This study set asks what makes an antibody Fv, a paired VH and VL, a better binder for a glutaredoxin from a Cryomorphaceae bacterium. Glutaredoxins are small redox proteins that typically work through a reactive cysteine. No laboratory measurement supports anything below: the structures and the binding outcomes alike are computed predictions.

The target sequence is: MEVIVYSKPACGYCVMAKNLLNSKGIEFEEKYLDNPTAIKEFIAENPTKRTMPQIWIDGEHVGGYKELKAKLS
The starting design, heavy chain then light chain, is: VH: QVQLVQSGAEVKKPGSSVKVSCKASGYTFTNNFINWVRQAPGQGLEWIGQIFPLYGNTNYNAKFQGRVTITVDKSTTTAYMELSSLRSEDTAVYFCAGTDGLDNPGLFFYWGQGTTVTVSS VL: DIQMTQSPSSLSASVGDRVTITCKASQDILDDLAWYQQKPGKAPKFLIYYADSLAWGVPDRFSGSGSGTDFTLTISSLQPEDFATYFCQQTFMPPWTFGQGTKLEIK

This is the structural model for those sequences.
């Protein structure tokens, strides 16, 4: 299982998503978008994904925290 | 109805510390950010920091890093901001401000009434 | 840090006037801009988010526009209760930064 979490600073749902993954023992790669350039580049590649977190599992887009919680339950 | 009620005015000497409280009611305390913003006399607004009460995560303005501590007591739905090593330029009205959910951590929907802190010798 | 610069710093206008306040960001912040109204001795009041969306209960004489770095707040027909200081704030990323404020005085 390859899990990628895109996150940004001051993101409550990002914290919740990482804590959920940790609580289930699931390792993940965090792509931390901590500057305006990184955020704009992400939006350019993902124009409909304005909120954080954004999560992929095995190359499939899951969505944010609520979608992750549903998928892992 | 959402309410943020702050502690009363403080007069402090240089070098001391101040701790301001902000009691929240009328919403889910752990599902919102609490921010601290100050306003010096005749000046604009300056963000100090924020806390996510569910986990206690904080984010501070670098200008205050090392002098500010923001905490919460979930059982009383109260946030606190402590500013140490006070100087005269810390004289200001200190506001707590709440978001409306977690999607917009920088949008300050709800404001406390403000707490005047005066630093003088 | 993203610097927010407002202009003018103050202005005087009459009831019924159209008033425009501008806000400039030091870098592209998309449409992530909020406006606040603050009356003397009071906390700020939230007016606008995402540059042009009115907060619930805000009169429709208030409007916002802009994207990128240049933003405006417009009051289409100034009322006596609109006498206040107005602040813009970028909501793009921390540290959350405000413009220096625009004091609107009624003639």

Binder residues carry the prefix H: or L:, and each chain is numbered straight through from its first residue. Residues without a prefix belong to the target.

In the starting model, the heavy chain sits over the Pro9–Cys11 loop and the helix after it. H:Phe33 and H:Phe52 meet Gly12, H:Phe52 and H:Tyr55 cover Val15 and Met16, and H:Tyr55 also reaches Asn19. H:Leu54 adds to Met16, H:Leu102 touches Gly12 and Tyr13, and H:Pro105 touches Ala10. The light chain covers a second patch. L:Gln27, L:Phe92 and L:Met93 gather around Pro36, L:Pro94 rests against Pro9 and Ala10, L:Asp28 forms a salt bridge with Lys40, and L:Asp31 and L:Asp32 form salt bridges with Arg50.

Each change below is made to the best design so far, which at first is the starting design. Try to answer before reading on.

Would H:N57T/H:P105I/L:M93F be a predicted step backward for this binder? H:Asn57 only grazes Val15, H:Pro105 touches Ala10, and L:Met93 lies against Asp34, Asn35 and Pro36.

No, a step forward: the model expects better binding, and this becomes the best design so far. L:Phe93 keeps the old contacts and adds Pro9 and Ile39, while H:Thr57 and H:Ile105 touch what their predecessors did. L:Gln27 gains a hydrogen bond to Lys40 and L:Phe92 now reaches that lysine, though L:Asp28 loses its salt bridge there. The broad aromatic ring at L:93 may help, but the three changes are not separated.

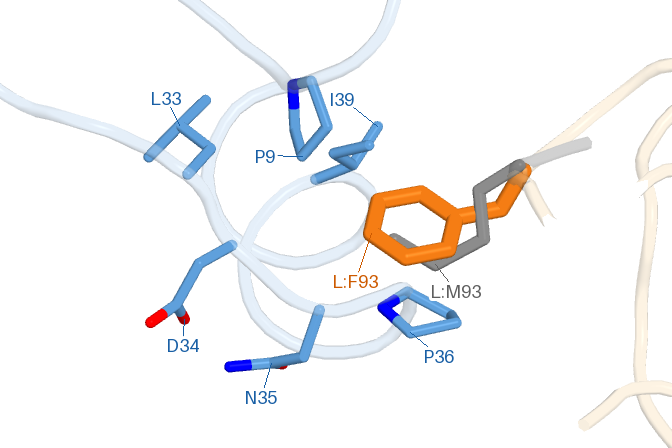
Close-up of L:M93F, with the old side chain in gray, the new one in orange and target residues Pro9, Leu33, Asp34, Asn35, Pro36 and Ile39 in blue. Dashes in these pictures mark polar contacts in a single prediction; some don't hold up in repeat predictions, and the text doesn't count them.

Should H:Y55F/L:D28L/L:D31M be considered a predicted gain-of-binding variant? H:Tyr55 covers Val15, Met16 and Asn19, the backbone of L:Asp28 hydrogen-bonds to Lys40, and L:Asp31 forms a salt bridge with Arg50.

No, it is predicted to lose a great deal of binding, so the best design so far stands. The model settles on no reliable pose, leaving no new contacts to read. Removing two acidic side chains near Lys40 and Arg50 is a plausible cause, though H:Y55F may share the blame.

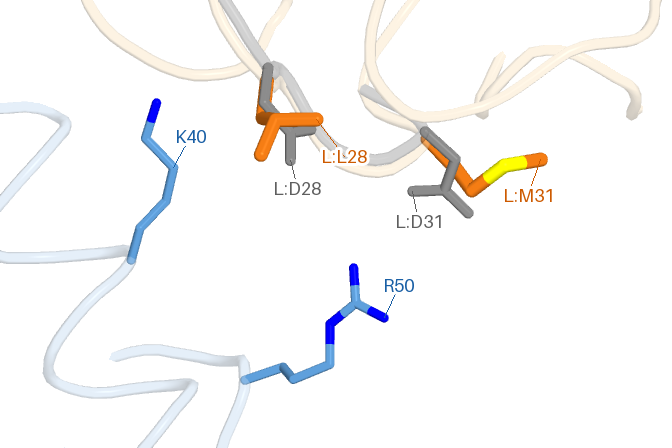
Close-up of L:D28L and L:D31M, laid onto the earlier design's pose, with target residues Lys40 and Arg50.

In terms of predicted binding, is the H:L102Y variant an improvement or a regression over the best design so far? H:Leu102 touches Gly12 and Tyr13.

A regression, and it is not kept. H:Tyr102 stays on Tyr13 but exchanges Gly12 for Met16, and neighboring H:Asp103 moves against Tyr13. These contacts look comparable to the old ones, so they do not explain the predicted loss.

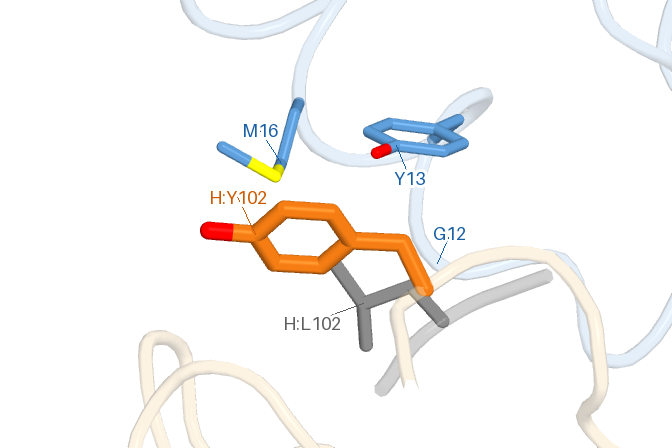
Close-up of H:L102Y, with target residues Gly12, Tyr13 and Met16.

Suppose your supervisor asks you to check this: is the H:D103G version predicted to be a better binder than the best design so far? H:Asp103 makes only slight contact with Tyr13.

No, it is predicted to be a far poorer binder, and it is dropped. H:Gly103 makes the same slight contact, so the interface does not account for the size of the fall. One inference is that glycine, the most flexible residue, loosens the loop.

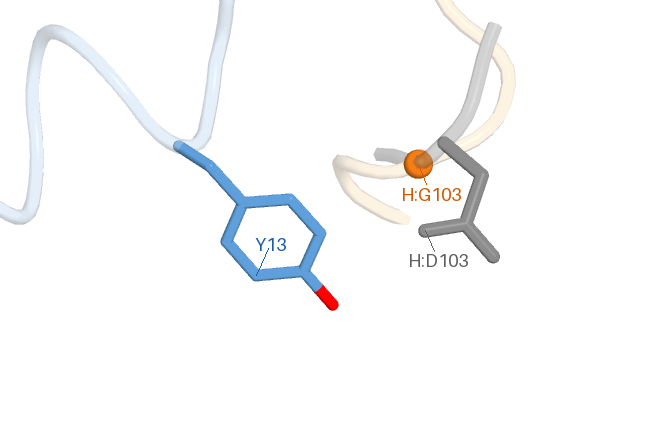
Close-up of H:D103G, with target residue Tyr13.

Would L:L30R be a predicted step backward for this binder? L:Leu30 sits at the edge of the interface, lightly touching Ile43 and Arg50.

Yes, binding is predicted to worsen greatly, and the change is not carried forward. The model no longer finds a dependable pose. A likely reason is charge: a new arginine beside Arg50, with Lys40 also nearby, should be repelled.

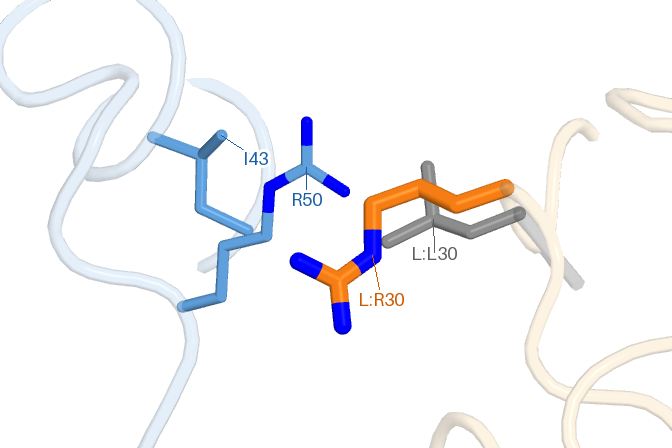
Close-up of L:L30R, with target residues Ile43 and Arg50.

Should H:T57I/H:L102M be considered a predicted gain-of-binding variant? H:Thr57 brushes Val15, and H:Leu102 touches Gly12 and Tyr13.

No, it is predicted to lose binding, and the best design so far is unchanged. Yet H:Ile57 rests more fully on Val15, and H:Met102 keeps both old contacts and adds Met16. H:Tyr55 gains a hydrogen bond to Asn19 and H:Asp103 meets Tyr13, while L:Pro94 leaves Ala10. The contacts do not explain the result, and the two changes cannot be told apart.

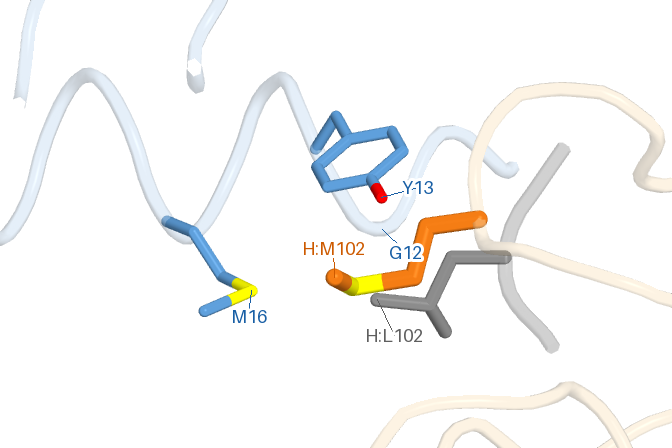
Close-up of H:L102M, with target residues Gly12, Tyr13 and Met16.

In terms of predicted binding, is the H:Y55N/H:L102F variant an improvement or a regression over the best design so far? H:Tyr55 covers Val15, Met16 and Asn19; H:Leu102 touches Gly12 and Tyr13.

A large regression, so it is set aside. H:Asn55 keeps only a faint touch on Val15, and H:Phe102 a faint one on Tyr13. H:Asn31 picks up Met16, and H:Phe33 picks up Ala10 and Cys11, without rescuing the prediction. Asparagine is probably too small and polar to replace the tyrosine ring, although H:L102F may also contribute.

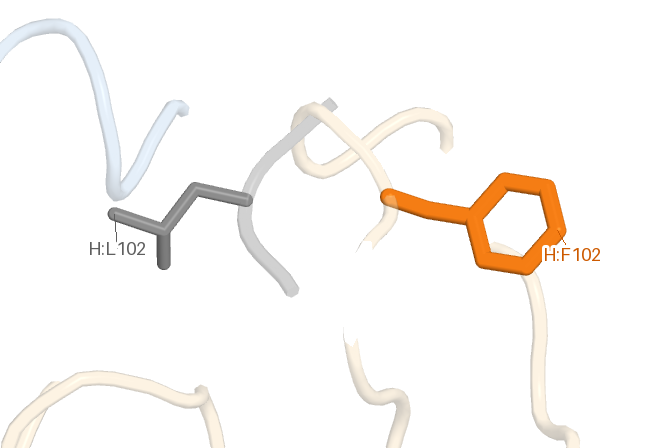
Close-up of H:L102F, with the old binder laid onto the new pose; no target residue is close enough to be drawn.

Your supervisor has another one to check: is the H:Y55Q version predicted to be a better binder than the best design so far? The same tyrosine is at stake, with its contacts to Val15, Met16 and Asn19, but this time it changes alone.

No, a far poorer one by prediction, and it is not kept. H:Gln55 still touches Val15 and hydrogen-bonds to Asn19, but Met16 is lost. H:Phe52 also leaves Met16, L:Gln27 leaves Pro36 and L:Pro94 leaves Ala10, while H:Asp103 gains Tyr13. It seems that a hydrogen bond does not make up for the missing aromatic ring.

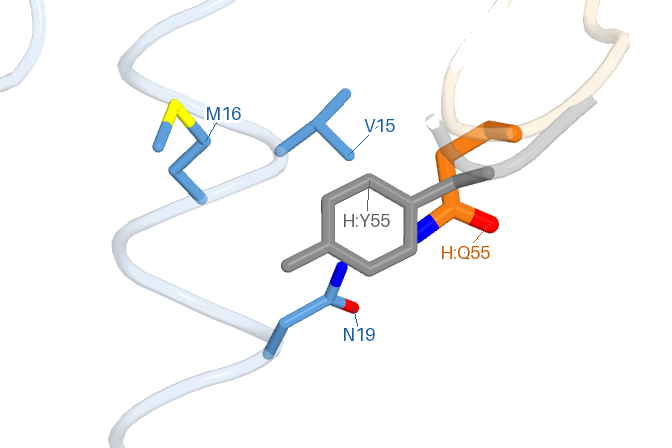
Close-up of H:Y55Q, with target residues Val15, Met16 and Asn19.

Would H:L102I/L:D31I/L:F92V be a predicted step backward for this binder? H:Leu102 touches Gly12 and Tyr13, L:Asp31 forms a salt bridge with Arg50, and L:Phe92 lies against Pro36, Ile39 and Lys40.

Yes, much worse binding is predicted, and the best design so far remains. No trustworthy pose emerges, so new contacts cannot be described. Isoleucine cannot replace the charge pairing of L:Asp31 with Arg50, which may matter here, but the trial does not isolate it.

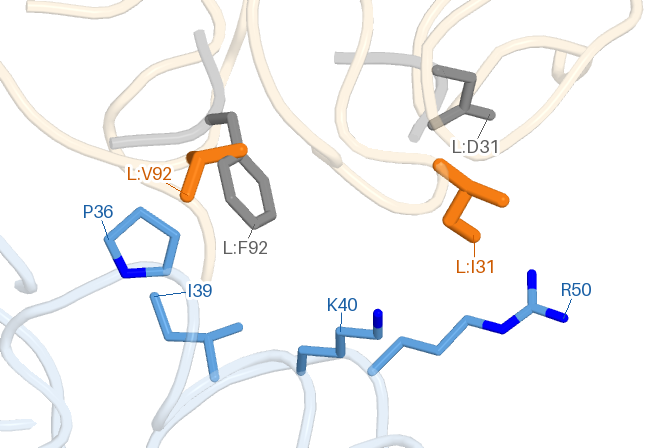
Close-up of L:F92V and L:D31I, with target residues Pro36, Ile39, Lys40 and Arg50.

Should L:W96M be considered a predicted gain-of-binding variant? L:Trp96 touches Ala10 lightly.

No, it is predicted to lose binding, and tryptophan stays. L:Met96 holds no lasting contact with the target, although H:Phe33 now reaches Ala10. Methionine is smaller and lacks the rigid aromatic surface, which may be why it serves less well.

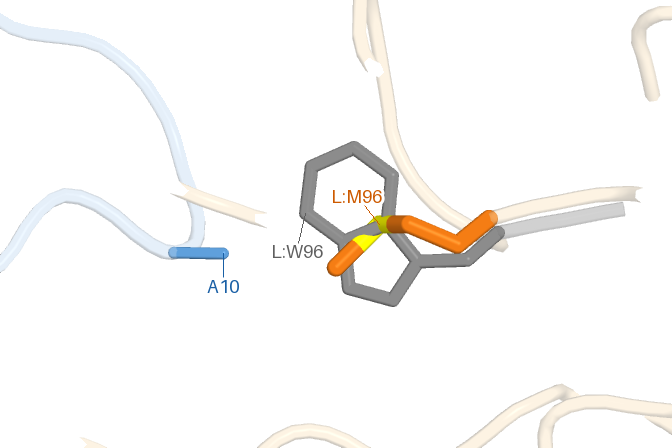
Close-up of L:W96M, with target residue Ala10.

In terms of predicted binding, is the L:L30V variant an improvement or a regression over the best design so far? L:Leu30 grazes Ile43 and Arg50.

Neither; it is predicted to perform about on par, and the best design so far is retained. The binder shifts: L:Val30 and L:Asp28 now touch Pro36, and the backbones of H:Leu102 and H:Ile105 hydrogen-bond to those of Gly12 and Ala10. In exchange, H:Phe33 leaves Gly12, and L:Gln27 loses both Pro36 and its bond to Lys40. Valine is also hydrophobic, so the swap is mild, and gains and losses may roughly cancel.

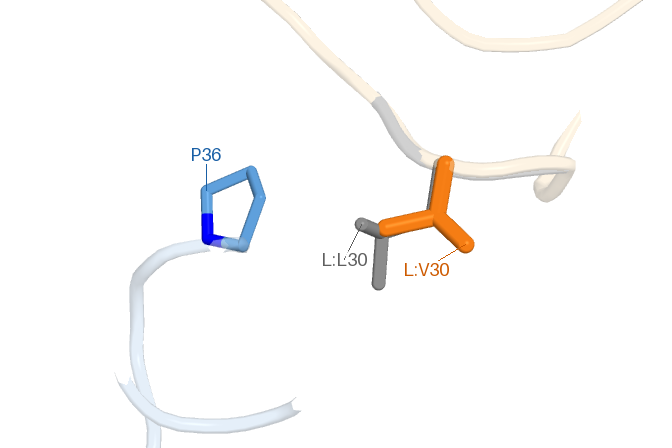
Close-up of L:L30V, with the old binder laid onto the new pose and target residue Pro36.

The supervisor returns: is the H:L102S/L:F92G/L:P94L version predicted to be a better binder than the best design so far? H:Leu102 touches Gly12 and Tyr13, L:Phe92 covers Pro36, Ile39 and Lys40, and L:Pro94 touches Ala10.

No, a poorer binder is predicted, and none of the three changes is kept. H:Ser102 holds only Tyr13, and L:Gly92 holds nothing, while L:Leu94 touches both Pro9 and Ala10. L:Gln27 loses Pro36 and Lys40, and L:Asp28 loses its backbone bond to Lys40. New contacts from H:Asn31 to Met16, H:Phe33 to Ala10 and H:Ile105 to Lys8 do not compensate. Glycine has no side chain to cover the Pro36 patch, a likely but unisolated part of the loss.

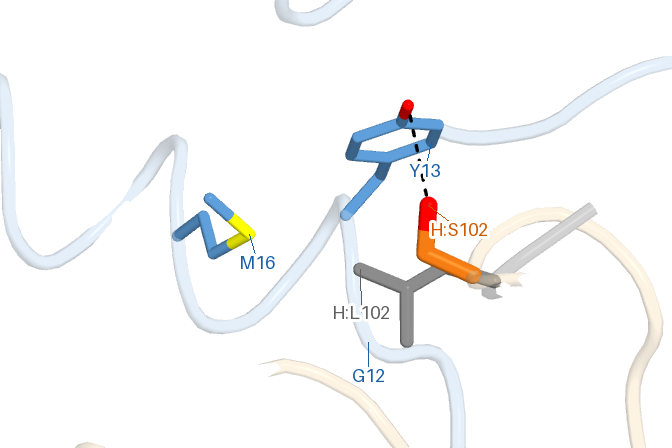
Close-up of H:L102S, with target residues Gly12, Tyr13 and Met16.

Would H:I105F/L:D28Q be a predicted step backward for this binder? H:Ile105 touches Ala10, and the backbone of L:Asp28 hydrogen-bonds to Lys40.

Yes, binding is predicted to worsen greatly, so both residues revert. The model gives no reliable pose to inspect. Glutamine is polar but uncharged, so a lost attraction to Lys40 is one possible cause; the effect of phenylalanine at H:105 remains unknown.

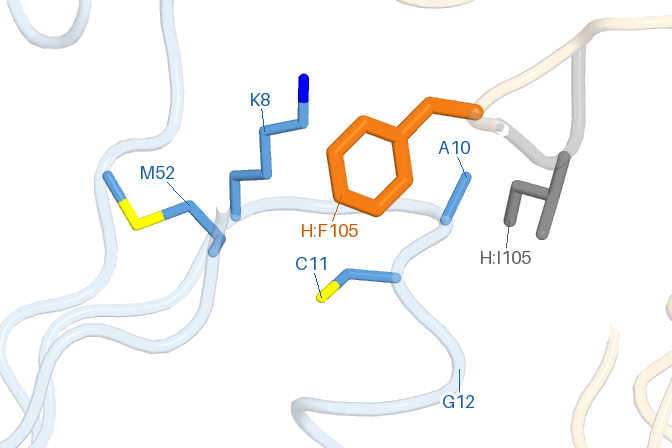
Close-up of H:I105F, with target residues Lys8, Ala10, Cys11, Gly12 and Met52.

Should H:F33Y/H:T57A/H:D103Y be considered a predicted gain-of-binding variant? H:Phe33 sits on Gly12, while H:Thr57 and H:Asp103 lightly touch Val15 and Tyr13.

No, a large loss is predicted, and the best design so far holds. Again there is no dependable pose. Losing H:Asp103 may contribute, since H:D103G alone was also predicted to be damaging, but the other two changes cannot be cleared.

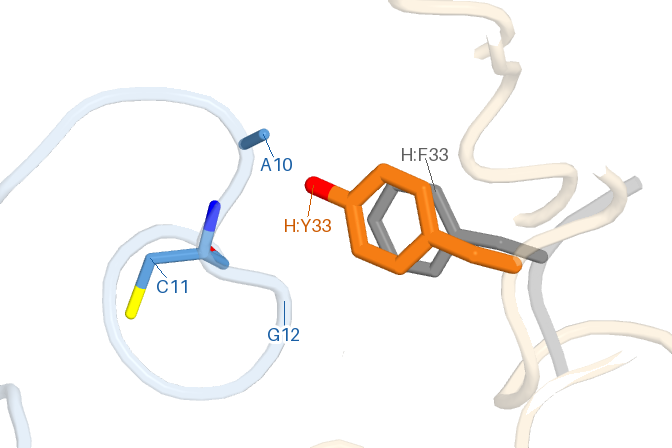
Close-up of H:F33Y, with target residues Ala10, Cys11 and Gly12.

In terms of predicted binding, is the H:D100K/H:F109E variant an improvement or a regression over the best design so far? Neither H:Asp100 nor H:Phe109 has a lasting contact with the target.

An improvement by prediction, so both changes are carried forward in a new best design so far. H:Lys100 and H:Glu109 make no steady contact either. Direct contacts therefore cannot explain the gain; any effect is presumably indirect, and the pair is not separated.

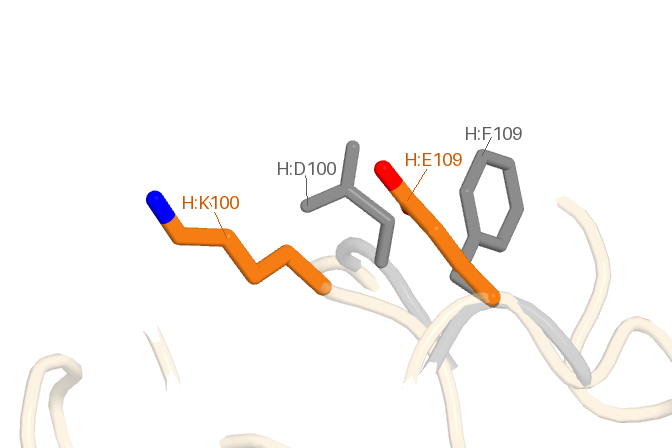
Close-up of H:D100K and H:F109E; no target residue is close enough to be drawn.

One more from the supervisor: is the H:F33L/L:L30E version predicted to be a better binder than the best design so far? H:Phe33 sits on Gly12, and L:Leu30 grazes Ile43 and Arg50.

No, it is predicted to be a poorer binder, and it is not adopted. L:Glu30 does form salt bridges with Lys40 and Arg50, but H:Leu33 only skims Ala10. H:Gln50 gains Ala10, H:Phe52 gains Gly12 and L:Asp28 lies against Lys40, yet the hydrogen bonds from L:Gln27 and the L:Asp28 backbone to Lys40 disappear. The lost aromatic ring at H:33 may outweigh the added charge pairing, though the two changes came together.

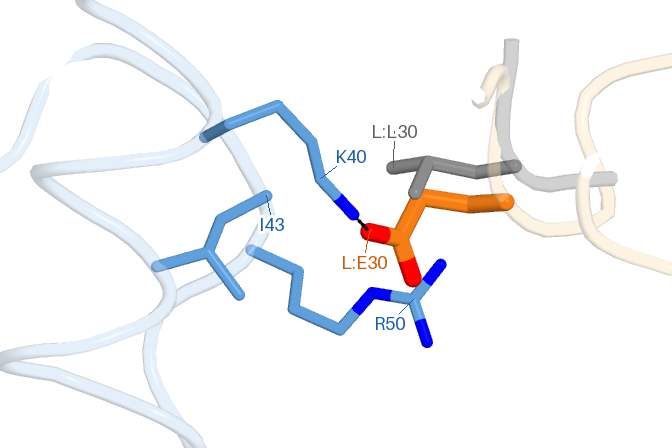
Close-up of L:L30E, with target residues Lys40, Ile43 and Arg50.

Would H:Y55A/H:I105Y/L:F93L be a predicted step backward for this binder? H:Tyr55 now covers Val15 and Asn19, H:Ile105 touches Ala10 and Cys11, and L:Phe93 spans Pro9, Asp34, Asn35, Pro36 and Ile39.

Yes, far weaker binding is predicted, and all three changes are dropped. H:Ala55 scarcely meets Val15, and L:Leu93 loses Pro36. The side chain of H:Tyr105 hydrogen-bonds to the backbone of Pro9 and keeps Ala10. H:Phe33 gains Cys11 and L:Asp28 gains side contact with Lys40, but that lysine loses L:Phe92 and the hydrogen bonds from L:Gln27 and the L:Asp28 backbone. Alanine is probably too small for H:55, but the shares of blame are unknown.

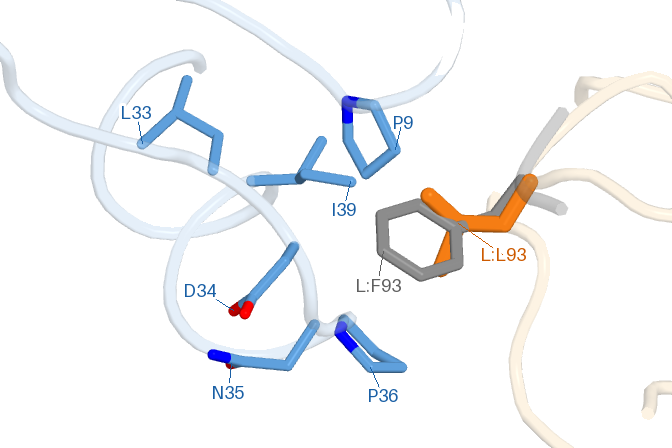
Close-up of L:F93L, with target residues Pro9, Leu33, Asp34, Asn35, Pro36 and Ile39.

Should H:I105W be considered a predicted gain-of-binding variant? H:Ile105 touches Ala10 and Cys11.

Yes, it is predicted to gain binding, and it becomes the best design so far. H:Trp105 keeps both contacts and extends to Gly12 and Tyr13. H:Phe33 adds Ala10 and Cys11 and H:Phe52 adds Gly12, while H:Leu102 gives up Gly12 and Tyr13 and L:Pro94 gives up Ala10. The large aromatic side chain likely covers more of the loop and helix start than isoleucine could.

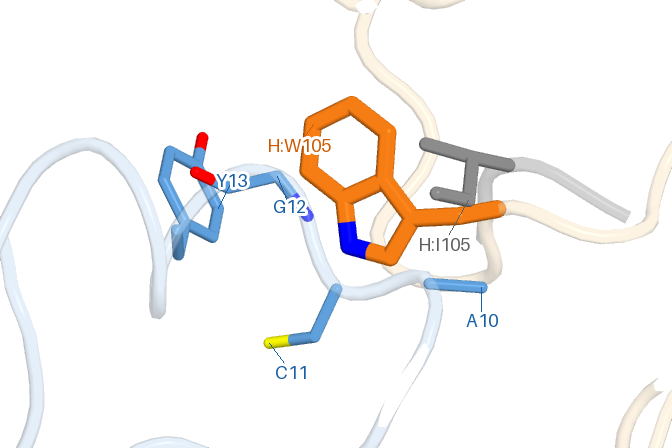
Close-up of H:I105W, with target residues Ala10, Cys11, Gly12 and Tyr13.

The overall best is this last design, carrying H:N57T, H:D100K, H:P105W, H:F109E and L:M93F relative to the start, and predicted to bind far better than it: VH: QVQLVQSGAEVKKPGSSVKVSCKASGYTFTNNFINWVRQAPGQGLEWIGQIFPLYGTTNYNAKFQGRVTITVDKSTTTAYMELSSLRSEDTAVYFCAGTKGLDNWGLFEYWGQGTTVTVSS VL: DIQMTQSPSSLSASVGDRVTITCKASQDILDDLAWYQQKPGKAPKFLIYYADSLAWGVPDRFSGSGSGTDFTLTISSLQPEDFATYFCQQTFFPPWTFGQGTKLEIK

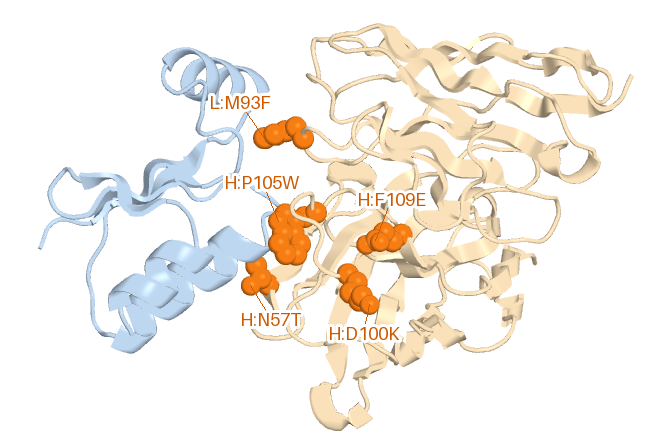
The whole final complex, with the target in pale blue, the binder in pale orange and the side chains that differ from the start as orange spheres.

So what does this target want from a binder? For the loop and helix from Ala10 to Asn19, the predictions favor aromatic side chains at H:33, H:52, H:55 and H:105. The evidence is clearest for tryptophan at H:105 and for keeping tyrosine at H:55, where glutamine alone was costly. Replacements at H:33 were tried only in combinations, all unfavorable, and H:52 was never varied.

Around Pro36, they favor phenylalanine at L:92 and L:93, though neither was tested alone. Tryptophan at L:96 is worth keeping. Near Lys40 and Arg50, acidic residues at L:28 and L:31 look suitable, again with the doubt that comes from combined changes. Arginine at L:30 is best avoided, whereas valine there is predicted to be harmless.

Aspartate at H:103 also deserves protection, even though its contacts do not show why. Leucine at H:102 outperformed tyrosine, and no combination replacing it did better. Finally, the paired changes at H:100 and H:109 are a reminder that a predicted gain can come from residues that never touch the target.